User: How does a nanobody grip a mostly helical surface where acidic side chains sit beside exposed hydrophobic ones? The target is a CARD domain-containing protein from Oryzias melastigma, possibly just one domain of it.

Target: FSAQNLREIRPKFIENVSDPTLKKLLLKLRQCEVITSNEEEKVRAPELKSERARILFDTVKNKGEKASSILMKSLQEEDEFCFDNLMLGIDQ

Starting nanobody: QVQLVESGGGSVQAGGSLRLSCAASGYTLSDYILAWFRQAPGKGDERVAVIKYDGGSTNYADSVKGRFTISQDNAKNTVYLQMNSLKPEDTALYYCASREINPENLGGLNWGQGTQVTVSS

Co-folded model of the target and the binder:
Amino acid sequence: FSAQNLREIRPKFIENVSDPTLKKLLLKLRQCEVITSNEEEKVRAPELKSERARILFDTVKNKGEKASSILMKSLQEEDEFCFDNLMLGIDQ
Amino acid sequence: QVQLVESGGGSVQAGGSLRLSCAASGYTLSDYILAWFRQAPGKGDERVAVIKYDGGSTNYADSVKGRFTISQDNAKNTVYLQMNSLKPEDTALYYCASREINPENLGGLNWGQGTQVTVSS
């Protein structure tokens, strides 16, 4: 996923991803060693779901296009409905 | 480069059936997502059905589940929406949209012009 693609997706991901899905994404990204345990702690720290989603998305985006593609593939596997909405540019 | 042309709309009595077609040109890749949307007068757009090319998961809005079926014919580069047991509330402009979802190159979102479906009681 290019930087332009991620810029398009970012607001909708933050707004629409569910808390159970975020938890599943964190587990997958740790298993794949895309994020470190320190980065996972930073994602989990905020009380607001939207802040957790923002930190996760931006942490992965800053690691490059391969890491971002792993995030989006993981989202497709864990929450296909959310993934499809993001690809089609629509809110839930 | 992707061009989408809808056809098969028209007028039908409640309980009837129609088959919409979305003919695509410019598809050269194996991965895409395509959806049928509808816009009824005074309402926002509703996503009706979704199909993905590369292994073919489908999704439906609850309002049409069990009545509508999305399918594809790759030889004709065409996606179909079979609409059965039509109701007056299905009256809308139906249009398709698609984009390439290749992980390295998420393509632009392409829209068709739409085809009108009118269901009378």
């Amino acid at each position: 996923f290019s930087a332009q693609n991620l810029r398009e997706i970012r607001p909708k991901f933050i707004e629409n991803v569910s808390d159970p899905t975020l938890k599943k994404l964190l587990l997958k990204l740790r298993q794949c060693e895309v994020i470190t345990s320190n980065e996972e702690e930073k994602v989990r720290a905020p009380e607001l779901k939207s802040e957790r989603a923002r930190i996760l998305f931006d942490t992965v985006k800053n690691k490059g296009e391969k890491a971002s593609s792993i995030l989006m593939k993981s989202l497709q596997e864990e929450d296909e409905f959310c993934f499809d909405n993001l690809m089609l540019g629509i809110d839930q | 480069q992707v061009q989408l042309v809808e056809s098969g709309g028209g007028s039908v009595q409640a309980g009837g059936s129609l088959r919409l077609s979305c003919a695509a040109s410019g598809y050269t890749l194996s991965d895409y997502i395509l959806a049928w949307f509808r816009q009824a007068p005074g309402k926002g757009d509703e996503r009706v059905a979704v199909i993905k090319y590369d292994g073919g998961s489908t999704n439906y809005a609850d309002s049409v589940k069990g009545r509508f079926t999305i399918s594809q014919d790759n030889a004709k580069n065409t996606v179909y929406l079979q609409m059965n047991s039509l109701k007056p509330e299905d009256t809308a402009l139906y249009y398709c949209a698609s984009r390439e979802i290749n992980p390295e190159n998420l393509g632009g979102l392409n829209w068709g012009q739409g085809t009108q479906v009118t269901v009378s009681s």

Model: It has to replace the water around polar groups with suitable partners while covering the greasy ones. At the start, binder K52 pairs with target E80 and D84, and binder R99 with target E8, while binder I33, A35 and F37 lie against a patch formed by target M87, L88 and I90. All structures and binding outcomes here are computed, not measured. Numbering runs sequentially along each chain, without an antibody scheme. Each round mutates the nanobody and compares it with the reference, the best design so far.

User: In CDR2, V50 only grazes target D84 and L88. Would V50Y mature affinity?

Model: Yes, predicted affinity improves, and this becomes the reference. Y50 packs against target F81, D84 and L88 and hydrogen-bonds to D84. Its ring probably fills space that valine leaves open, with a hydroxyl suited to the neighbouring acid.

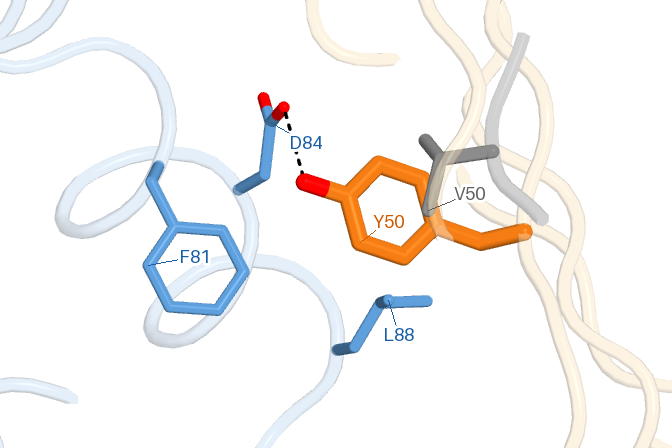
V50Y beside target F81, D84 and L88, with the old side chain gray, the new one orange and target residues blue. Each close-up shows one of several predicted models, with close polar atoms joined by dashes; a bond that most other predictions lack is treated as absent in the text.

User: Next is Y50S/N59D/R99Y/L106D. Besides Y50's contacts, N59 touches target F81. In CDR3, R99 pairs with target E8, rests on M87 and bonds to its backbone, while L106 meets target F1, N5 and M87. How does this variant bind?

Model: Far more weakly, by prediction, with no reliable docking. Adding acids near an acidic, partly greasy surface could hurt, but the four mutations cannot be separated.

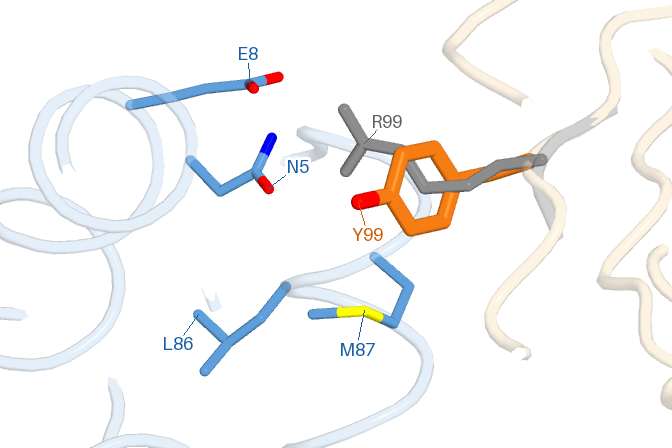
R99Y laid onto the earlier pose, with target N5, E8, L86 and M87.

User: Does R99Q alone, at the arginine touching target E8 and M87, reduce affinity?

Model: Yes, predicted affinity falls sharply, and no convincing complex forms. Glutamine is shorter and neutral, so it probably cannot match arginine's reach or polar bonding.

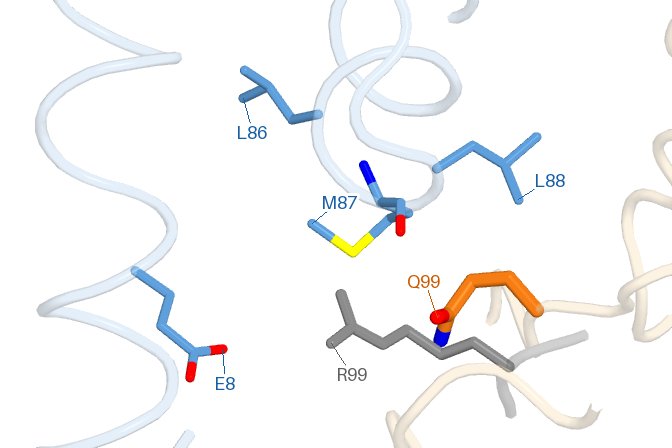
R99Q with target E8, L86, M87 and L88.

User: In CDR2, K52 forms salt bridges to target E80 and D84. Quick check on K52N: gain, loss or wash?

Model: A large predicted loss, leaving the binding geometry uncertain. That suggests the paired acids need a positive partner.

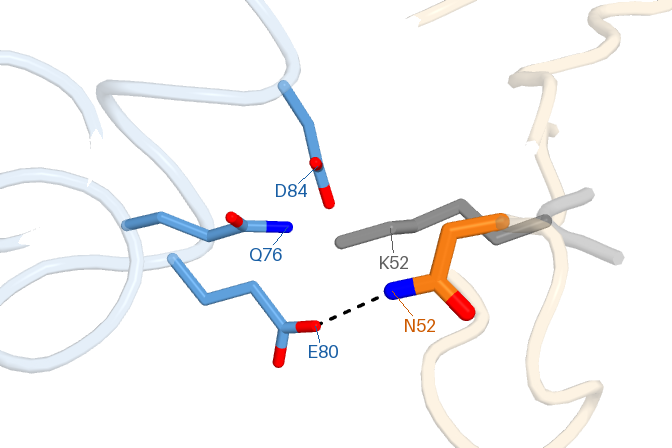
K52N with target Q76, E80 and D84.

User: Would K52N/R99Q, changing the partners of target E80, D84 and E8 together, mature affinity?

Model: No, modelled affinity erodes badly, with no dependable pose. Neither mutation rescues the other.

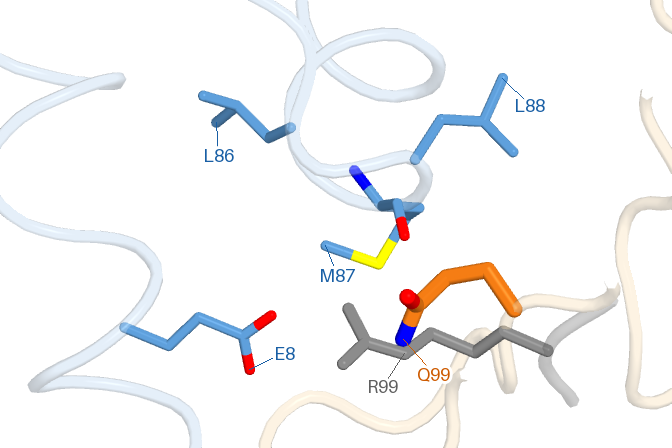
R99Q laid onto the earlier pose, with target E8, L86, M87 and L88.

User: How does R99E bind, reversing the charge that faces target E8 and M87?

Model: It is expected to bind far more weakly and finds no clear placement. Glutamate cannot donate a hydrogen bond to the M87 backbone and may also repel E8.

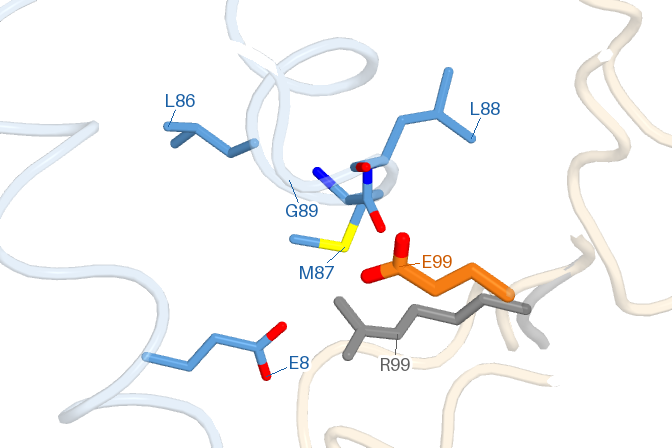
R99E laid onto the earlier pose, with target E8, L86, M87, L88 and G89.

User: Y50 touches target F81 and L88 and bonds to D84. Does Y50L reduce affinity?

Model: Yes, computed affinity decreases. L50 contacts only D84. Binder S57 also loses its bond to target E80, and binder N59 its contact with F81. Hydrophobicity alone seems a poor substitute for tyrosine's length and hydroxyl.

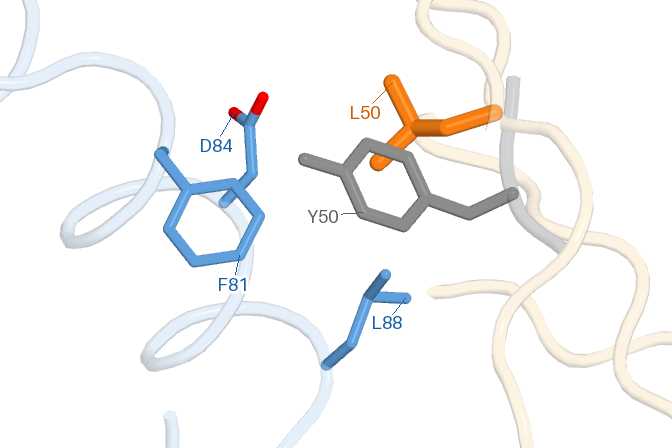
Y50L with target F81, D84 and L88.

User: Y50K/K52H/R99V/P103F alters the three residues bonded to target D84, E80 and E8, plus a CDR3 proline that skims target F1 and S69. Gain, loss or wash?

Model: A heavy predicted loss, without a trustworthy pose. Several polar anchors change at once, so this says little about F103 itself.

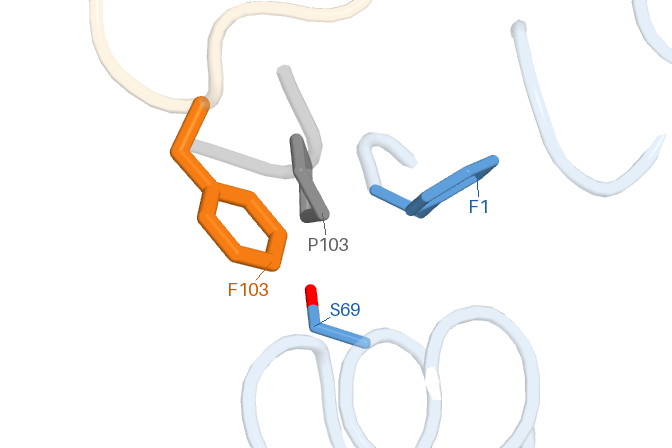
P103F laid onto the earlier pose, with target F1 and S69.

User: Consider L34V/S98N/L106Y/L109I. L34 in CDR1 and S98 in CDR3 have no lasting target contact. L106 lies against target F1, N5 and M87, and L109 brushes M87 and L88. Does this mature affinity?

Model: Yes, predicted affinity rises, and all four carry forward. Y106 packs against target F1, M72 and F83 and hydrogen-bonds to Q76 and the K73 backbone. V34 and N98 make no steady contact, and I109 only grazes M87.

Elsewhere, binder R99 gains a bond to target N5, the I101 backbone bonds to target Q76, and P103 meets target K73, although binder R47, Y50 and S57 each lose a contact. Tyrosine plausibly suits this greasy patch with a polar rim, but its contribution is not isolated.

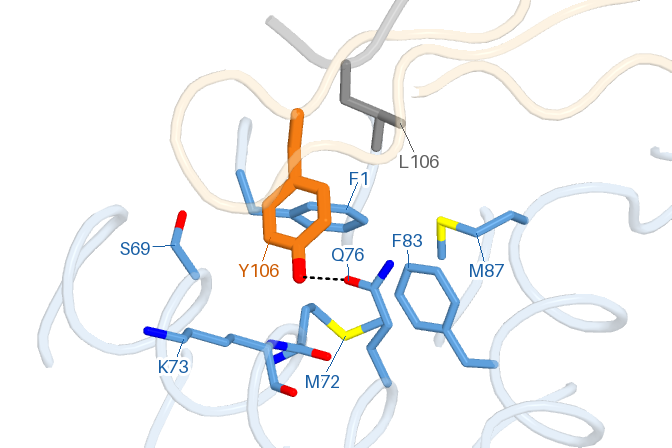
L106Y with target F1, S69, M72, K73, Q76, F83 and M87.

User: N59 in CDR2 now hardly reaches target F81. How does N59Y bind?

Model: About as the reference does, by prediction, so it is not kept. Y59 packs against F81, but an added contact need not bring a net benefit.

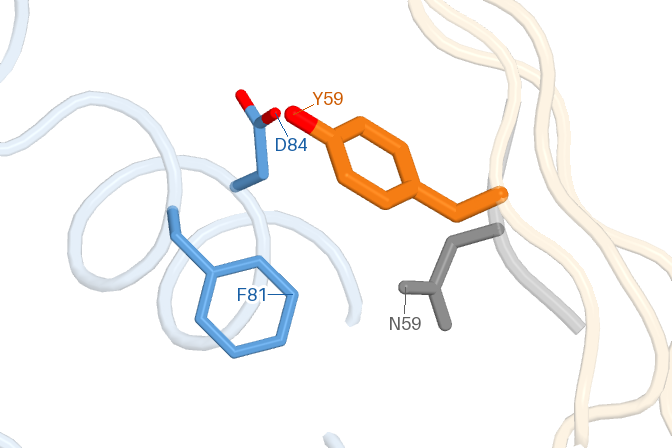
N59Y with target F81 and D84.

User: G55S/N59Y also changes a CDR2 glycine with no steady target contact. Does the pair reduce affinity?

Model: No, modelled affinity increases, and both join the reference. Y59 again meets F81, while S55 makes no lasting contact. Since N59Y alone is neutral, serine seems to help, at least alongside it. The contacts do not explain why, though it may steady the loop.

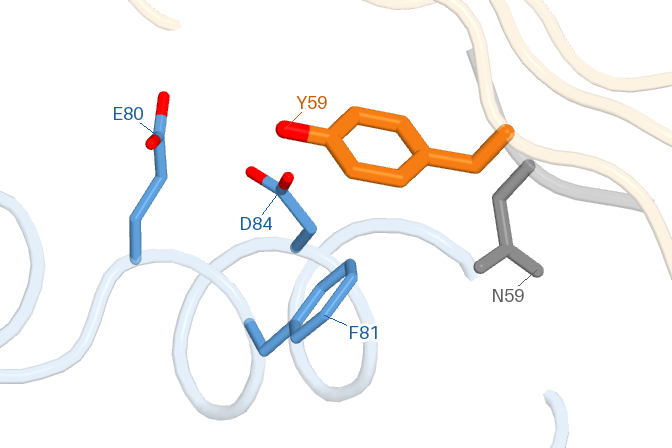
N59Y with target E80, F81 and D84.

User: Now Y59M/R99H/I101R/I109N. Y59 touches target F81, and R99 bonds to target N5 and the M87 backbone. In CDR3, I101 covers target F83 and M87 while its backbone bonds to Q76, and I109 now meets target L88. Gain, loss or wash?

Model: A large predicted loss, with no credible docking. Polar side chains may suit those hydrophobic contacts poorly, but R99 changes too, so the cause is unresolved.

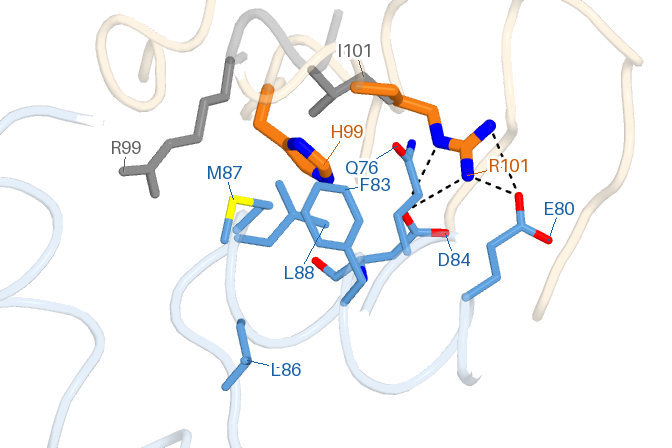
R99H and I101R with target Q76, E80, F83, D84, M87 and L88.

User: Would K52N/Y59N, at the residues contacting target E80, D84 and F81, mature affinity?

Model: No, predicted affinity erodes greatly. N52 hydrogen-bonds to both acids, and binder S55 and S57 bond to E80. However, N59 scarcely reaches F81, binder Y50 loses its D84 bond, and I109 leaves target L88. Together with K52N alone, this suggests that neutral hydrogen bonds cannot replace the salt bridges.

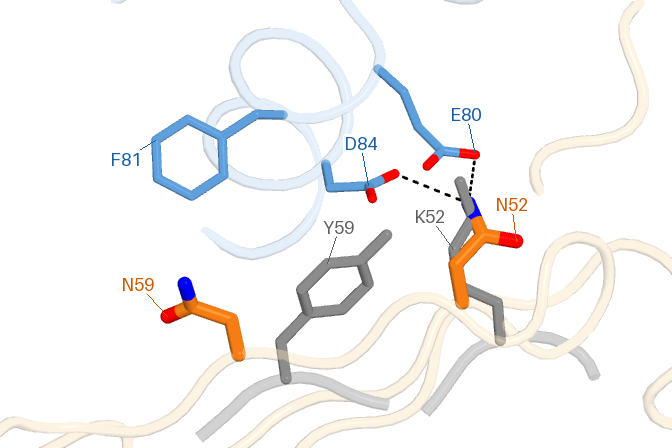
K52N and Y59N with target E80, F81 and D84.

User: R99Q/I101L changes the residues bonded to target N5, M87 and Q76, which also cover M87 and F83. How does it bind?

Model: Much more weakly in the model, and the pose shifts. Q99 touches M87 and L88 and bonds to the L88 backbone, while L101 keeps the packing but not the Q76 bond. Binder I33, A35 and R47 lose contacts, and new ones at P103 and Y106 apparently cannot compensate.

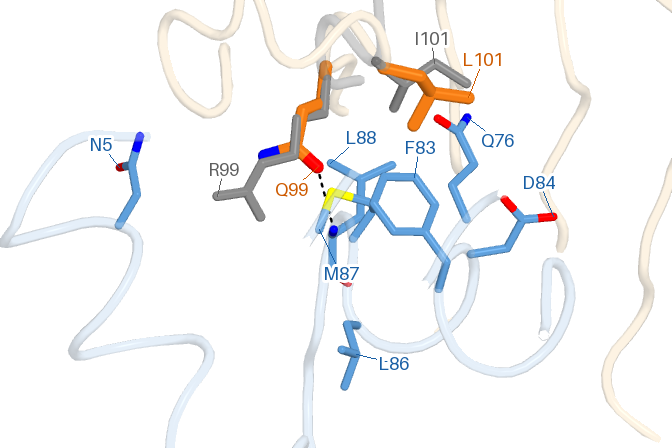
R99Q and I101L with target N5, Q76, F83, M87 and L88.

User: P103 rests against target K73. Does P103G reduce affinity?

Model: Yes, expected affinity drops steeply, and no pose is well supported. Glycine removes the ring that touches K73 and probably loosens CDR3.

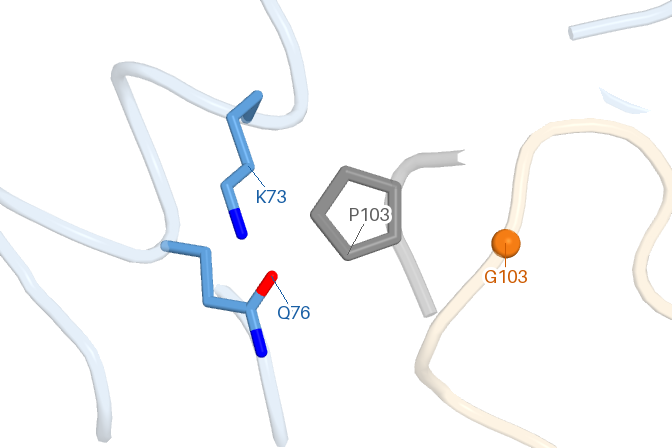
P103G with target K73 and Q76.

User: What about R99Q alone on this reference, where arginine bonds to target N5 and M87? Gain, loss or wash?

Model: A predicted loss, though a milder one than before. Q99 touches L88 and bonds to its backbone instead. Binder Y106 gains packing on target K73, but I33 and Y50 lose interactions with target D84, and R47 with L88. Arginine's value seems to extend beyond pairing with E8, to linking N5 and M87.

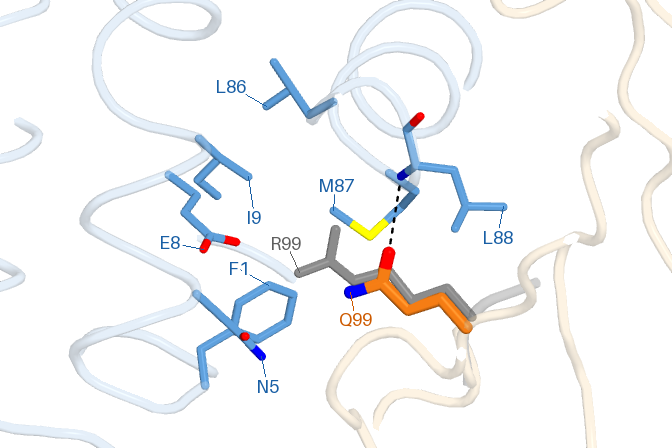
R99Q with target N5, E8, M87 and L88.

User: R99Y/G107N changes that same arginine and a CDR3 glycine that just brushes target N5. Would it mature affinity?

Model: No, computed affinity is far lower, with no settled docking. This fits the other R99 replacements, though G107N's share is unknown.

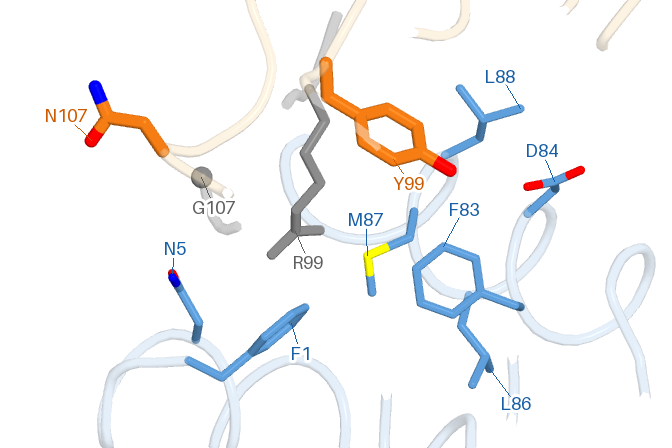
R99Y and G107N with target F1, N5, M87 and L88.

User: I101 covers target F83 and M87, and its backbone bonds to Q76. How does I101L alone bind?

Model: Far more weakly, the prediction says. The F83 and M87 packing remains, and binder Y50 regains F81, but the Q76 bond goes. Binder R99 also releases target N5, and Y106 leaves target S69 and M72. Isoleucine's branching near the backbone may hold the loop in shape for its neighbours.

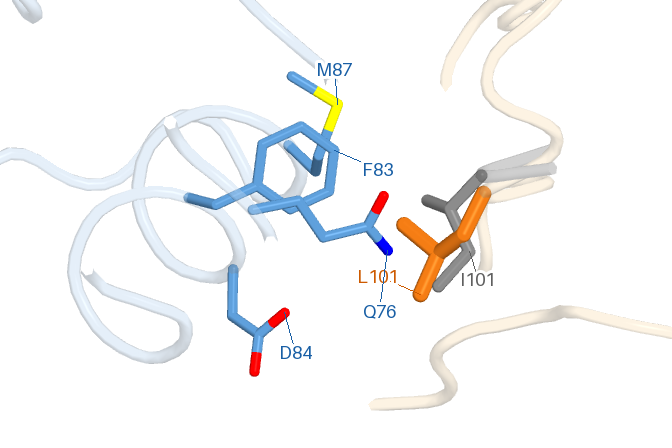
I101L with target Q76, F83, D84 and M87.

User: K52N/N98S changes the lysine bridging target E80 and D84, and a residue with no steady contact. Does it reduce affinity?

Model: Yes, predicted affinity falls a long way, with no reliable complex. The missing charge is the likely cause, as K52N fares badly in every setting tried.

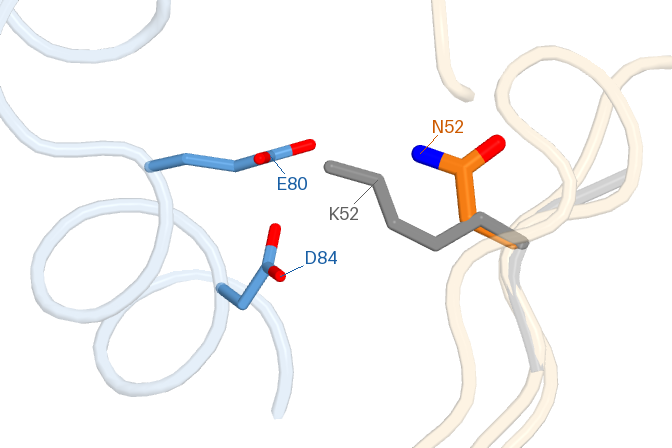
K52N laid onto the earlier pose, with target E80 and D84.

User: Which design is best overall?

Model: The one carrying L34V/V50Y/G55S/N59Y/S98N/L106Y/L109I. It is predicted to bind far better than the start, with moderate confidence in its interface.

Final nanobody: QVQLVESGGGSVQAGGSLRLSCAASGYTLSDYIVAWFRQAPGKGDERVAYIKYDSGSTYYADSVKGRFTISQDNAKNTVYLQMNSLKPEDTALYYCANREINPENYGGINWGQGTQVTVSS

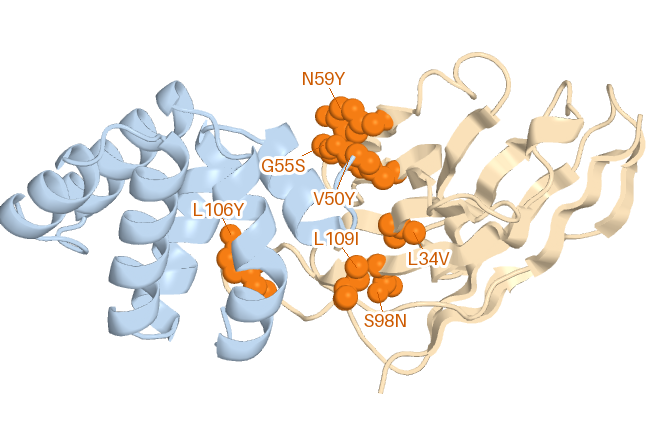
The final complex, with the target pale blue, the binder pale orange and side chains that differ from the start as orange spheres.

User: So what does this target want from a binder?

Model: The predictions favor a positive charge at binder K52 for target E80 and D84, and an aromatic hydrogen-bond donor at Y50 for D84 and L88. In CDR3, they favor the long donor R99 reaching target N5 and M87, branched I101 over F83 and M87, and rigid P103 against K73. Y106, spanning target F1, M72, F83 and Q76, is supported only as part of a group, and Y59 on F81 helps only with S55. Binder I33, A35, F37 and I109 supply hydrophobic cover for target L88 and I90.

The predictions argue against neutralizing K52, replacing R99, giving up the ring and hydroxyl of Y50, or disturbing the shape of CDR3, even with a mutation as mild as isoleucine to leucine.